Mutations in a nanobody designed against a BLUF domain-containing protein

The target was a BLUF domain-containing protein from an unclassified Polynucleobacter.

Target sequence: MALQTTHPSSGPVGDTELVSLSYVSELKQPLETLELMQLVDLAIARNISLNITGVLSCEGNRFCQIIEGPAAAIETLWSSIKNDQRHYNIFTLGTKKIKQRAFANWSMRLIDSKKMATFNPKLKNGD

Starting nanobody, numbered sequentially along the chain: QVQLVETGGGLVQAGGSLRLSCAASGNFSSKTPMGWYRQAPGKQRELVAAILQGGSLIYADSVQGRFTISRDNAKNAVYLQMNSLTPEDTAVYFCNALPPLSDTRGSYKSYWGQGTQVTVSS

Structure prediction before any mutation:
């Protein structure tokens, strides 16, 4: 099963600073495939509206995301992620300023944990 | 209380067709994400086809082009048309539904039907 997005945006990024945020967390209950696909689909729509791009992985109860976008949008989304009742033990791996997106073609893309580790080696060690 | 009831399973020869139905009762809408899973003996349950809240359709690679999921909002039902069946399609098929969510931060409460057996003979 594969999900592909169209290009997330061809317009200019606003005046806000472009940042990247990564985190890991644990789900309270494993997601069934339909639940995961619906989560990704909703994330795509939200991210288009916020000019956010990124990737996510979910294996067993381990949940990881890397998201990129305007600093204000990322800050708002991060607050919502931290308050989401579906997961706990939420640990950010860092926020950094970036000049260019790594995932510009994907409003959100589901990838496996091995691929996720290629983007941030700390995710491999944190297993 | 929400209930899902599958019908339409049975025994069919390879190459044949079946149509599964999933009737939903309770608090559902035309935007409720719904799908079909199957579980063969000794295997993990797998998603076969789904209709997401935004209307997107999902199919497993193994059934793409042979199976079609559809919805009848008047009957509050979801269907799985299965064509060109092979013995590898033999499984118990389950209907699954997620109540509407306001966003990805809410709790899902997933509903499952009892399952219907599909057996494809060679």
């Amino acid at each position: 099963m594969a999900l592909q997005t169209t290009h997330p945006s061809s317009g200019p990024v606003g005046d806000t600073e472009l940042v990247s945020l990564s985190y890991v967390s644990e789900l309270k209950q494993p997601l069934e495939t339909l639940e995961l696909m619906q989560l990704v689909d909703l994330a795509i729509a939200r991210n288009i509206s916020l000019n956010i791009t990124g990737v996510l992985s979910c294996e067993g109860n381990r949940f990881c995301q890397i998201i990129e976008g305007p600093a204000a949008a990322i800050e708002t989304l991060w607050s919502s992620i931290k308050n989401d009742q579906r997961h706990y033990n939420i640990f950010t791996l860092g926020t950094k300023k970036i000049k260019q997106r790594a995932f510009a073609n994907w409003s959100m893309r589901l990838i496996d944990s091995k691929k996720m580790a290629t983007f941030n080696p700390k995710l491999k060690n944190g297993d | 209380q929400v209930q899902l009831v599958e019908t339409g399973g049975g025994l069919v020869q390879a190459g044949g067709s079946l149509r599964l139905s999933c009737a939903a009762s309770g608090n559902f809408s035309s935007k409720t994400p719904m799908g079909w899973y199957r579980q063969a003996p000794g295997k993990q349950r797998e998603l076969v086809a789904a209709i997401l809240q935004g209307g997107s359709l999902i199919y497993a690679d193994s059934v793409q082009g042979r199976f079609t999921i559809s919805r009848d909002n008047a009957k509050n039902a979801v269907y799985l048309q299965m064509n060109s069946l092979t013995p590898e399609d033999t499984a118990v098929y389950f209907c699954n539904a997620l109540p509407p969510l306001s966003d990805t931060r809410g709790s899902y409460k997933s509903y499952w039907g009892q399952g219907t057996q599909v057996t494809v003979s060679s």

All structures and effects on binding were computed, and none was measured.

The first design introduced A50M, D103F and Y108R into the starting nanobody, the initial template, and was a far poorer predicted binder. In the template, Y108 had rested against target Q38, while A50 and D103 had grazed target L34 and L42, respectively. The mutant could not be placed reliably, so the responsible mutation remained unknown.

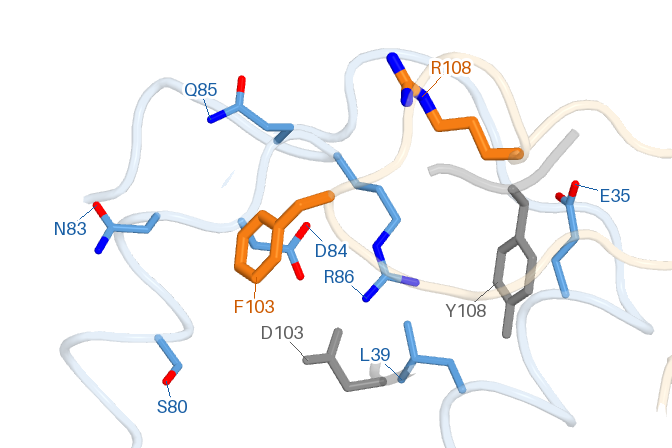
D103F and Y108R overlaid on the template pose near target E35, L39 and R86, with old side chains gray, new ones orange and target residues blue. Dashes in these pictures mark polar contacts in a single prediction; the description keeps to bonds found in a majority of the models.

R105S with S107Q came out ahead in the prediction and became the template. In CDR3, R105 had brushed the target loop from D84 to R86, whereas S105 made no lasting contact, nor did either residue at binder position 107. Binder Q53 gained a further hydrogen bond to target Q38, suggesting an indirect effect.

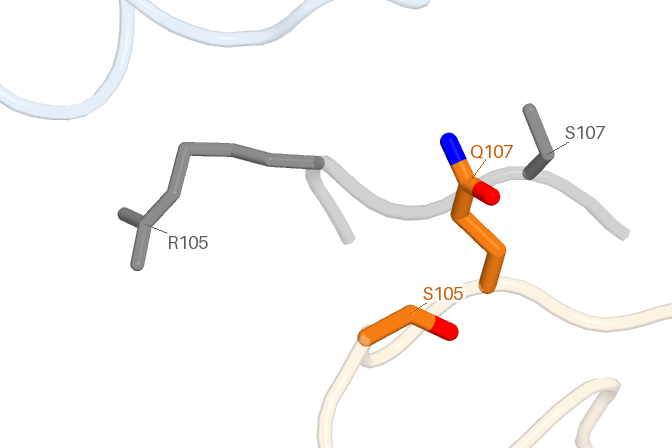
R105S and S107Q, with the old binder overlaid on the new pose and no target residue near enough to draw.

The combination of G35R, A50D and S56R was strongly disfavored by the calculation. Binder G35 and A50 had lain at the edge of target L34, and S56 at the edge of target D41. No dependable complex emerged, possibly because larger, charged side chains were ill suited to the surroundings of a leucine.

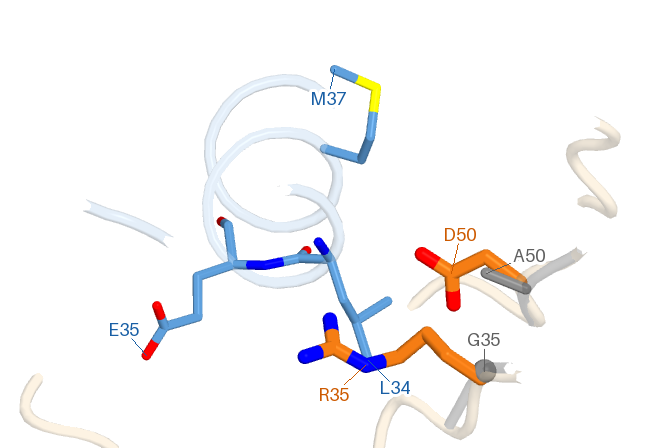
G35R and A50D overlaid on the template pose, beside target L34, E35 and M37.

With L52F, I58Y and P100E, the nanobody was less likely to bind, by the model. In CDR2, L52 had packed against target M37 and D41, while neither I58 nor the CDR3 residue P100 had held a persistent contact. The mutant's position was uncertain, leaving the loss unexplained.

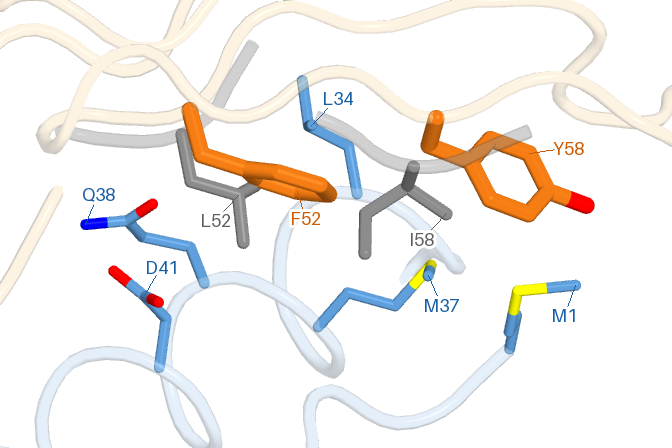
L52F and I58Y with target L34, M37, Q38 and D41.

S56Y and Y108P together were predicted to be highly deleterious. Binder Y108 had been packed against and hydrogen-bonded to target E35, and S56 had only skimmed target D41. No reliable arrangement was found for the mutant. Proline lacks the reach and hydroxyl of tyrosine and restricts the backbone, which may have disturbed CDR3, although the bulk of Y56 could also have contributed.

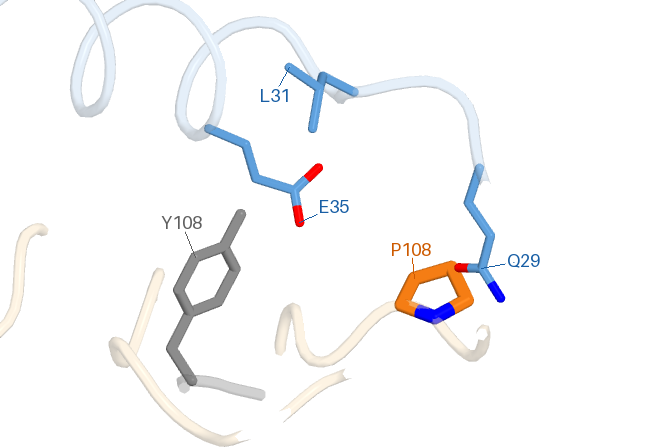
Y108P overlaid on the template pose, near target Q29, L31 and E35.

A design carrying L52F, G54S and I58Y, all in CDR2, was a better predicted binder and became the template. F52 kept the leucine's contacts with target M37 and D41 and extended to L34 and Q38. Where glycine had scarcely reached target D41, S54 hydrogen-bonded to it through both backbone and side chain, and Y58 made a new contact with target M37. Binder L47 also gained packing against target L34, while Q53 lost its additional bond to target Q38.

The rings plausibly covered more of the helix's nonpolar surface, while the serine hydroxyl suited the carboxylate. Since L52F and I58Y had come out behind alongside P100E, the difference lay in adding G54S, retaining P100, or both.

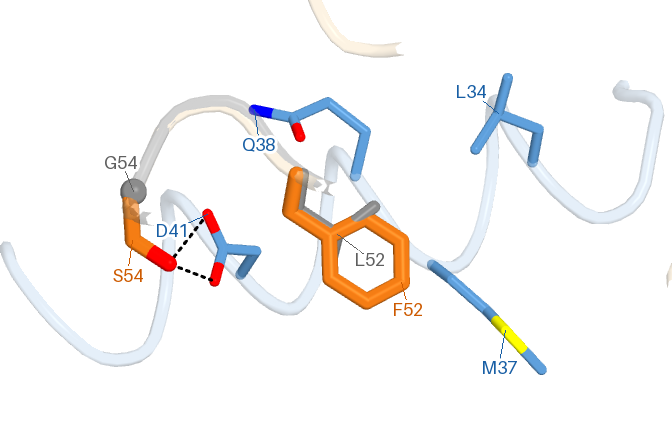
L52F and G54S with target L34, M37, Q38 and D41.

Q53Y, S54Y and L98I came out behind in the prediction. The backbone hydrogen bond of binder residue 53 moved from target Q38 to D41. Y54 lay against target D41, L42 and A45, keeping the backbone bond to D41 but not the side-chain bond, and I98 retained target L34 while exchanging E35 for Q38. The nanobody shifted, bringing its S56 onto target D41, and framework Y37 lost its packing against target L34 and its bonds to the T33 and L34 backbone. The new contacts apparently did not compensate for that anchor.

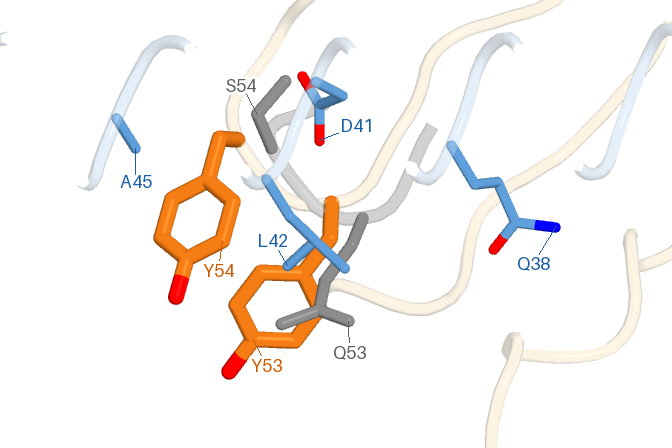
S54Y and Q53Y with target Q38, D41, L42 and A45.

The pair Y58L and T104S was disfavored by the calculation. L58 still met target M37, but S104 lacked the backbone-to-backbone hydrogen bond that T104 had formed with target T5. Either the smaller side chain against the methionine or a change in CDR3 could have been responsible.

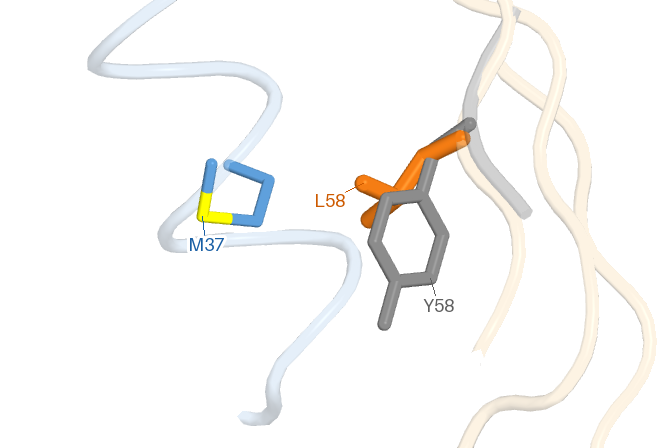
Y58L with target M37.

F52L, S105P and G106N were jointly predicted to be neutral, and the template was kept. L52 held target M37 and D41 but gave up L34 and Q38. In CDR3, P105 lost a marginal contact with target Q4, and N106 lost one with target L3 while still grazing R86. Binder Y108 moved from target E35 to Q38. The wider reach of phenylalanine was thus either dispensable or offset by the CDR3 changes.

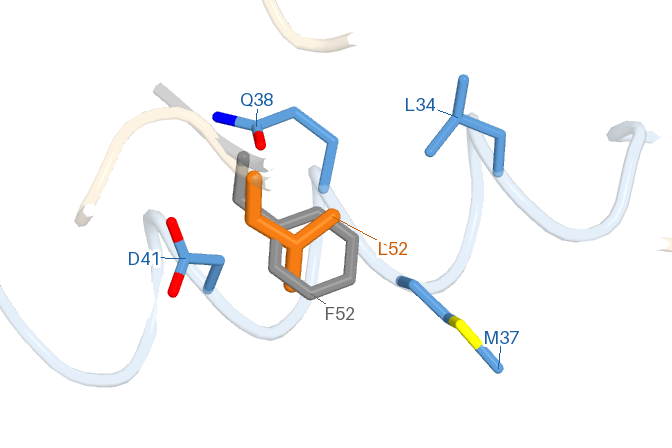
F52L with target L34, M37, Q38 and D41.

Introducing Y58L, N96R and S110A made the nanobody much less likely to bind, by the model. In the template, Y58 had lain against target M37 and N96 against L34, with S110 just reaching target E35. No trustworthy pose resulted. A long, charged arginine may have fitted poorly beside target L34, though it was not tested alone.

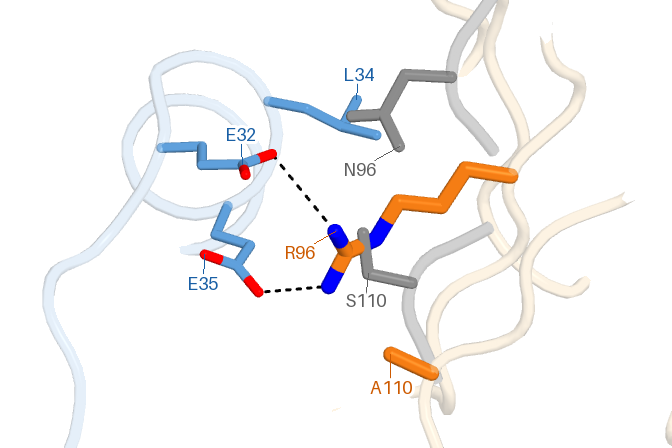
N96R and S110A with target E32, L34 and E35.

The design with G35E, A50M and S56G fell far behind in the prediction. Binder G35 and A50 had bordered target L34, S56 had lightly touched target D41, and the mutant had no well-defined placement. As in the earlier designs that enlarged residue 35 or 50, crowding of the target leucine was a plausible cause.

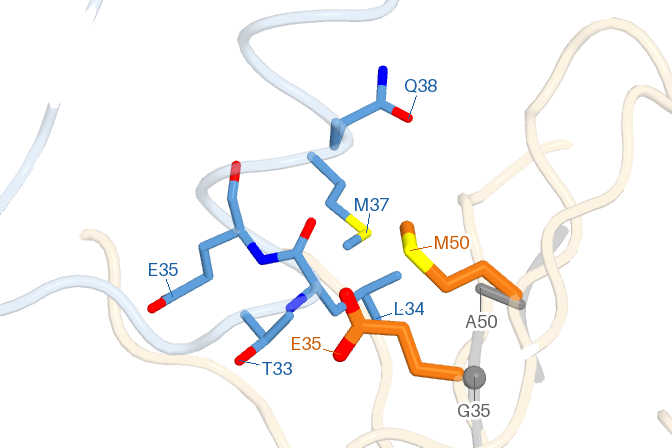
A50M and G35E overlaid on the template pose, near target T33, L34, E35 and M37.

F52T, Q53N and S105T gave a much poorer predicted binder. F52 had spanned the target helix from L34 to D41, the Q53 backbone had bonded to target Q38, and S105 had brushed target Q4. The new contacts could not be established. Threonine, small and polar, may have failed to cover a surface that both leucine and phenylalanine could.

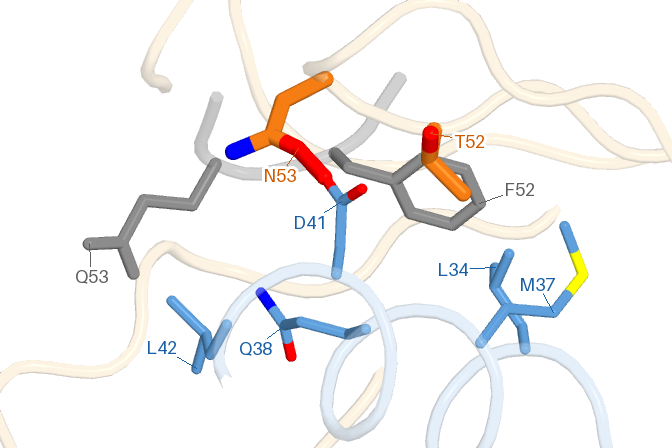
F52T and Q53N with target L34, M37, Q38, D41 and L42.

Q53N paired with S56Q was predicted to be strongly deleterious. The template's contacts here, a backbone bond from Q53 to target Q38 and a faint touch of S56 on target D41, did not explain so large an effect, and the mutant yielded no credible complex. The result did raise the possibility that Q53N had contributed to the preceding loss.

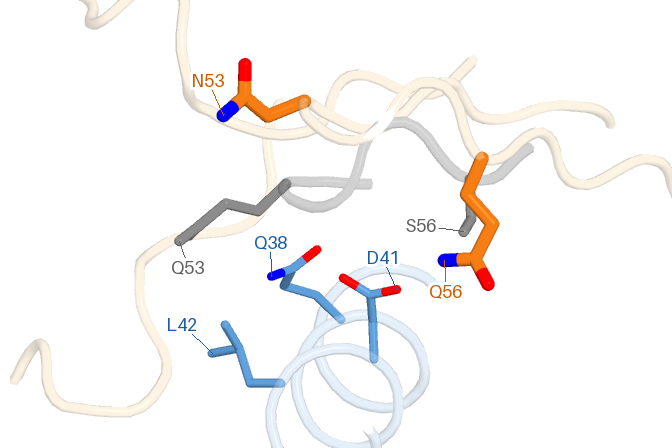
Q53N and S56Q overlaid on the template pose, near target Q38, D41 and L42.

The CDR3 mutations P99V, T104R and S105P were favored by the calculation and carried into the template. V99, like the proline before it, made no stable contact. R104 gave up the backbone bond to target T5 and only grazed Q85, and P105 lost the light touch on target Q4. The gains appeared nearby: binder L98 reached target Q38, Q107 settled against target R86, and Y108 left target E35 to hydrogen-bond with Q38. The mutations may therefore have reshaped the loop, although none could be credited individually.

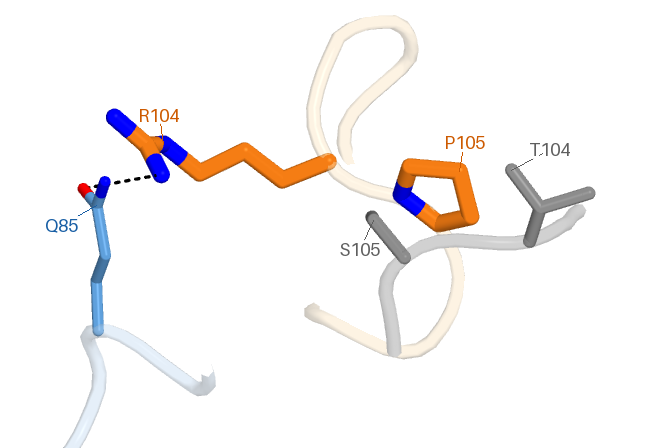
T104R and S105P near target Q85, with the old binder overlaid on the new pose.

F52Y with N96D was less likely to bind, by the model. Y52 kept target L34, M37 and D41 but lost Q38, while D96 lay against target L34 as the asparagine had. An added hydroxyl and a negative charge may have been costly to bury against a nonpolar patch flanked by acidic residues.

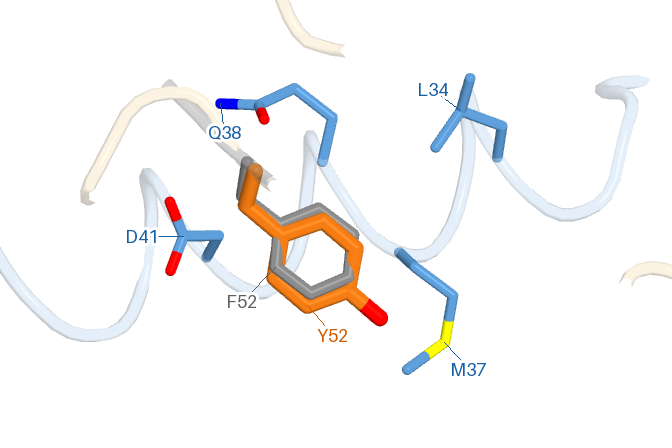
F52Y with target L34, M37, Q38 and D41.

The best design overall carried L52F, G54S, I58Y, P99V, T104R, R105P (by way of serine) and S107Q. It was a far better predicted binder than the starting nanobody, and its interface was modelled with moderate confidence.

Final sequence: QVQLVETGGGLVQAGGSLRLSCAASGNFSSKTPMGWYRQAPGKQRELVAAIFQSGSLYYADSVQGRFTISRDNAKNAVYLQMNSLTPEDTAVYFCNALVPLSDRPGQYKSYWGQGTQVTVSS

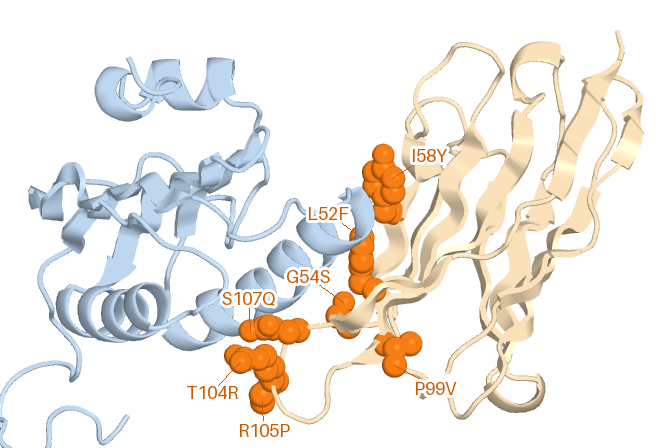
The final complex, with the target pale blue, the binder pale orange and side chains that differ from the start as orange spheres.

Taken together, the predictions favored a binder that enclosed the target helix from T33 to L42. The framework held one end, with Y37 bonded to the backbone of target T33 and L34, L47 packed against the same residues, and R45 and W112 meeting target E32 through a salt bridge and packing, respectively. In CDR2, the preferred combination was a hydrophobic residue at 52 (phenylalanine, or leucine in one neutral design), tyrosine at 58 against target M37, and a small hydrogen-bond donor at 54 facing target D41. Binder P33, L98, Y108 and the Q53 backbone surrounded target Q38, while Q107 reached target R86.

The predictions also favored keeping binder G35 and A50 small and N96 uncharged around target L34. Designs that replaced binder Q53, S56 or Y108, or put threonine or tyrosine at 52, all came out behind, whereas positions 104 to 107 were more tolerant. Because mutations were always made in groups, these preferences remained inferences about individual positions.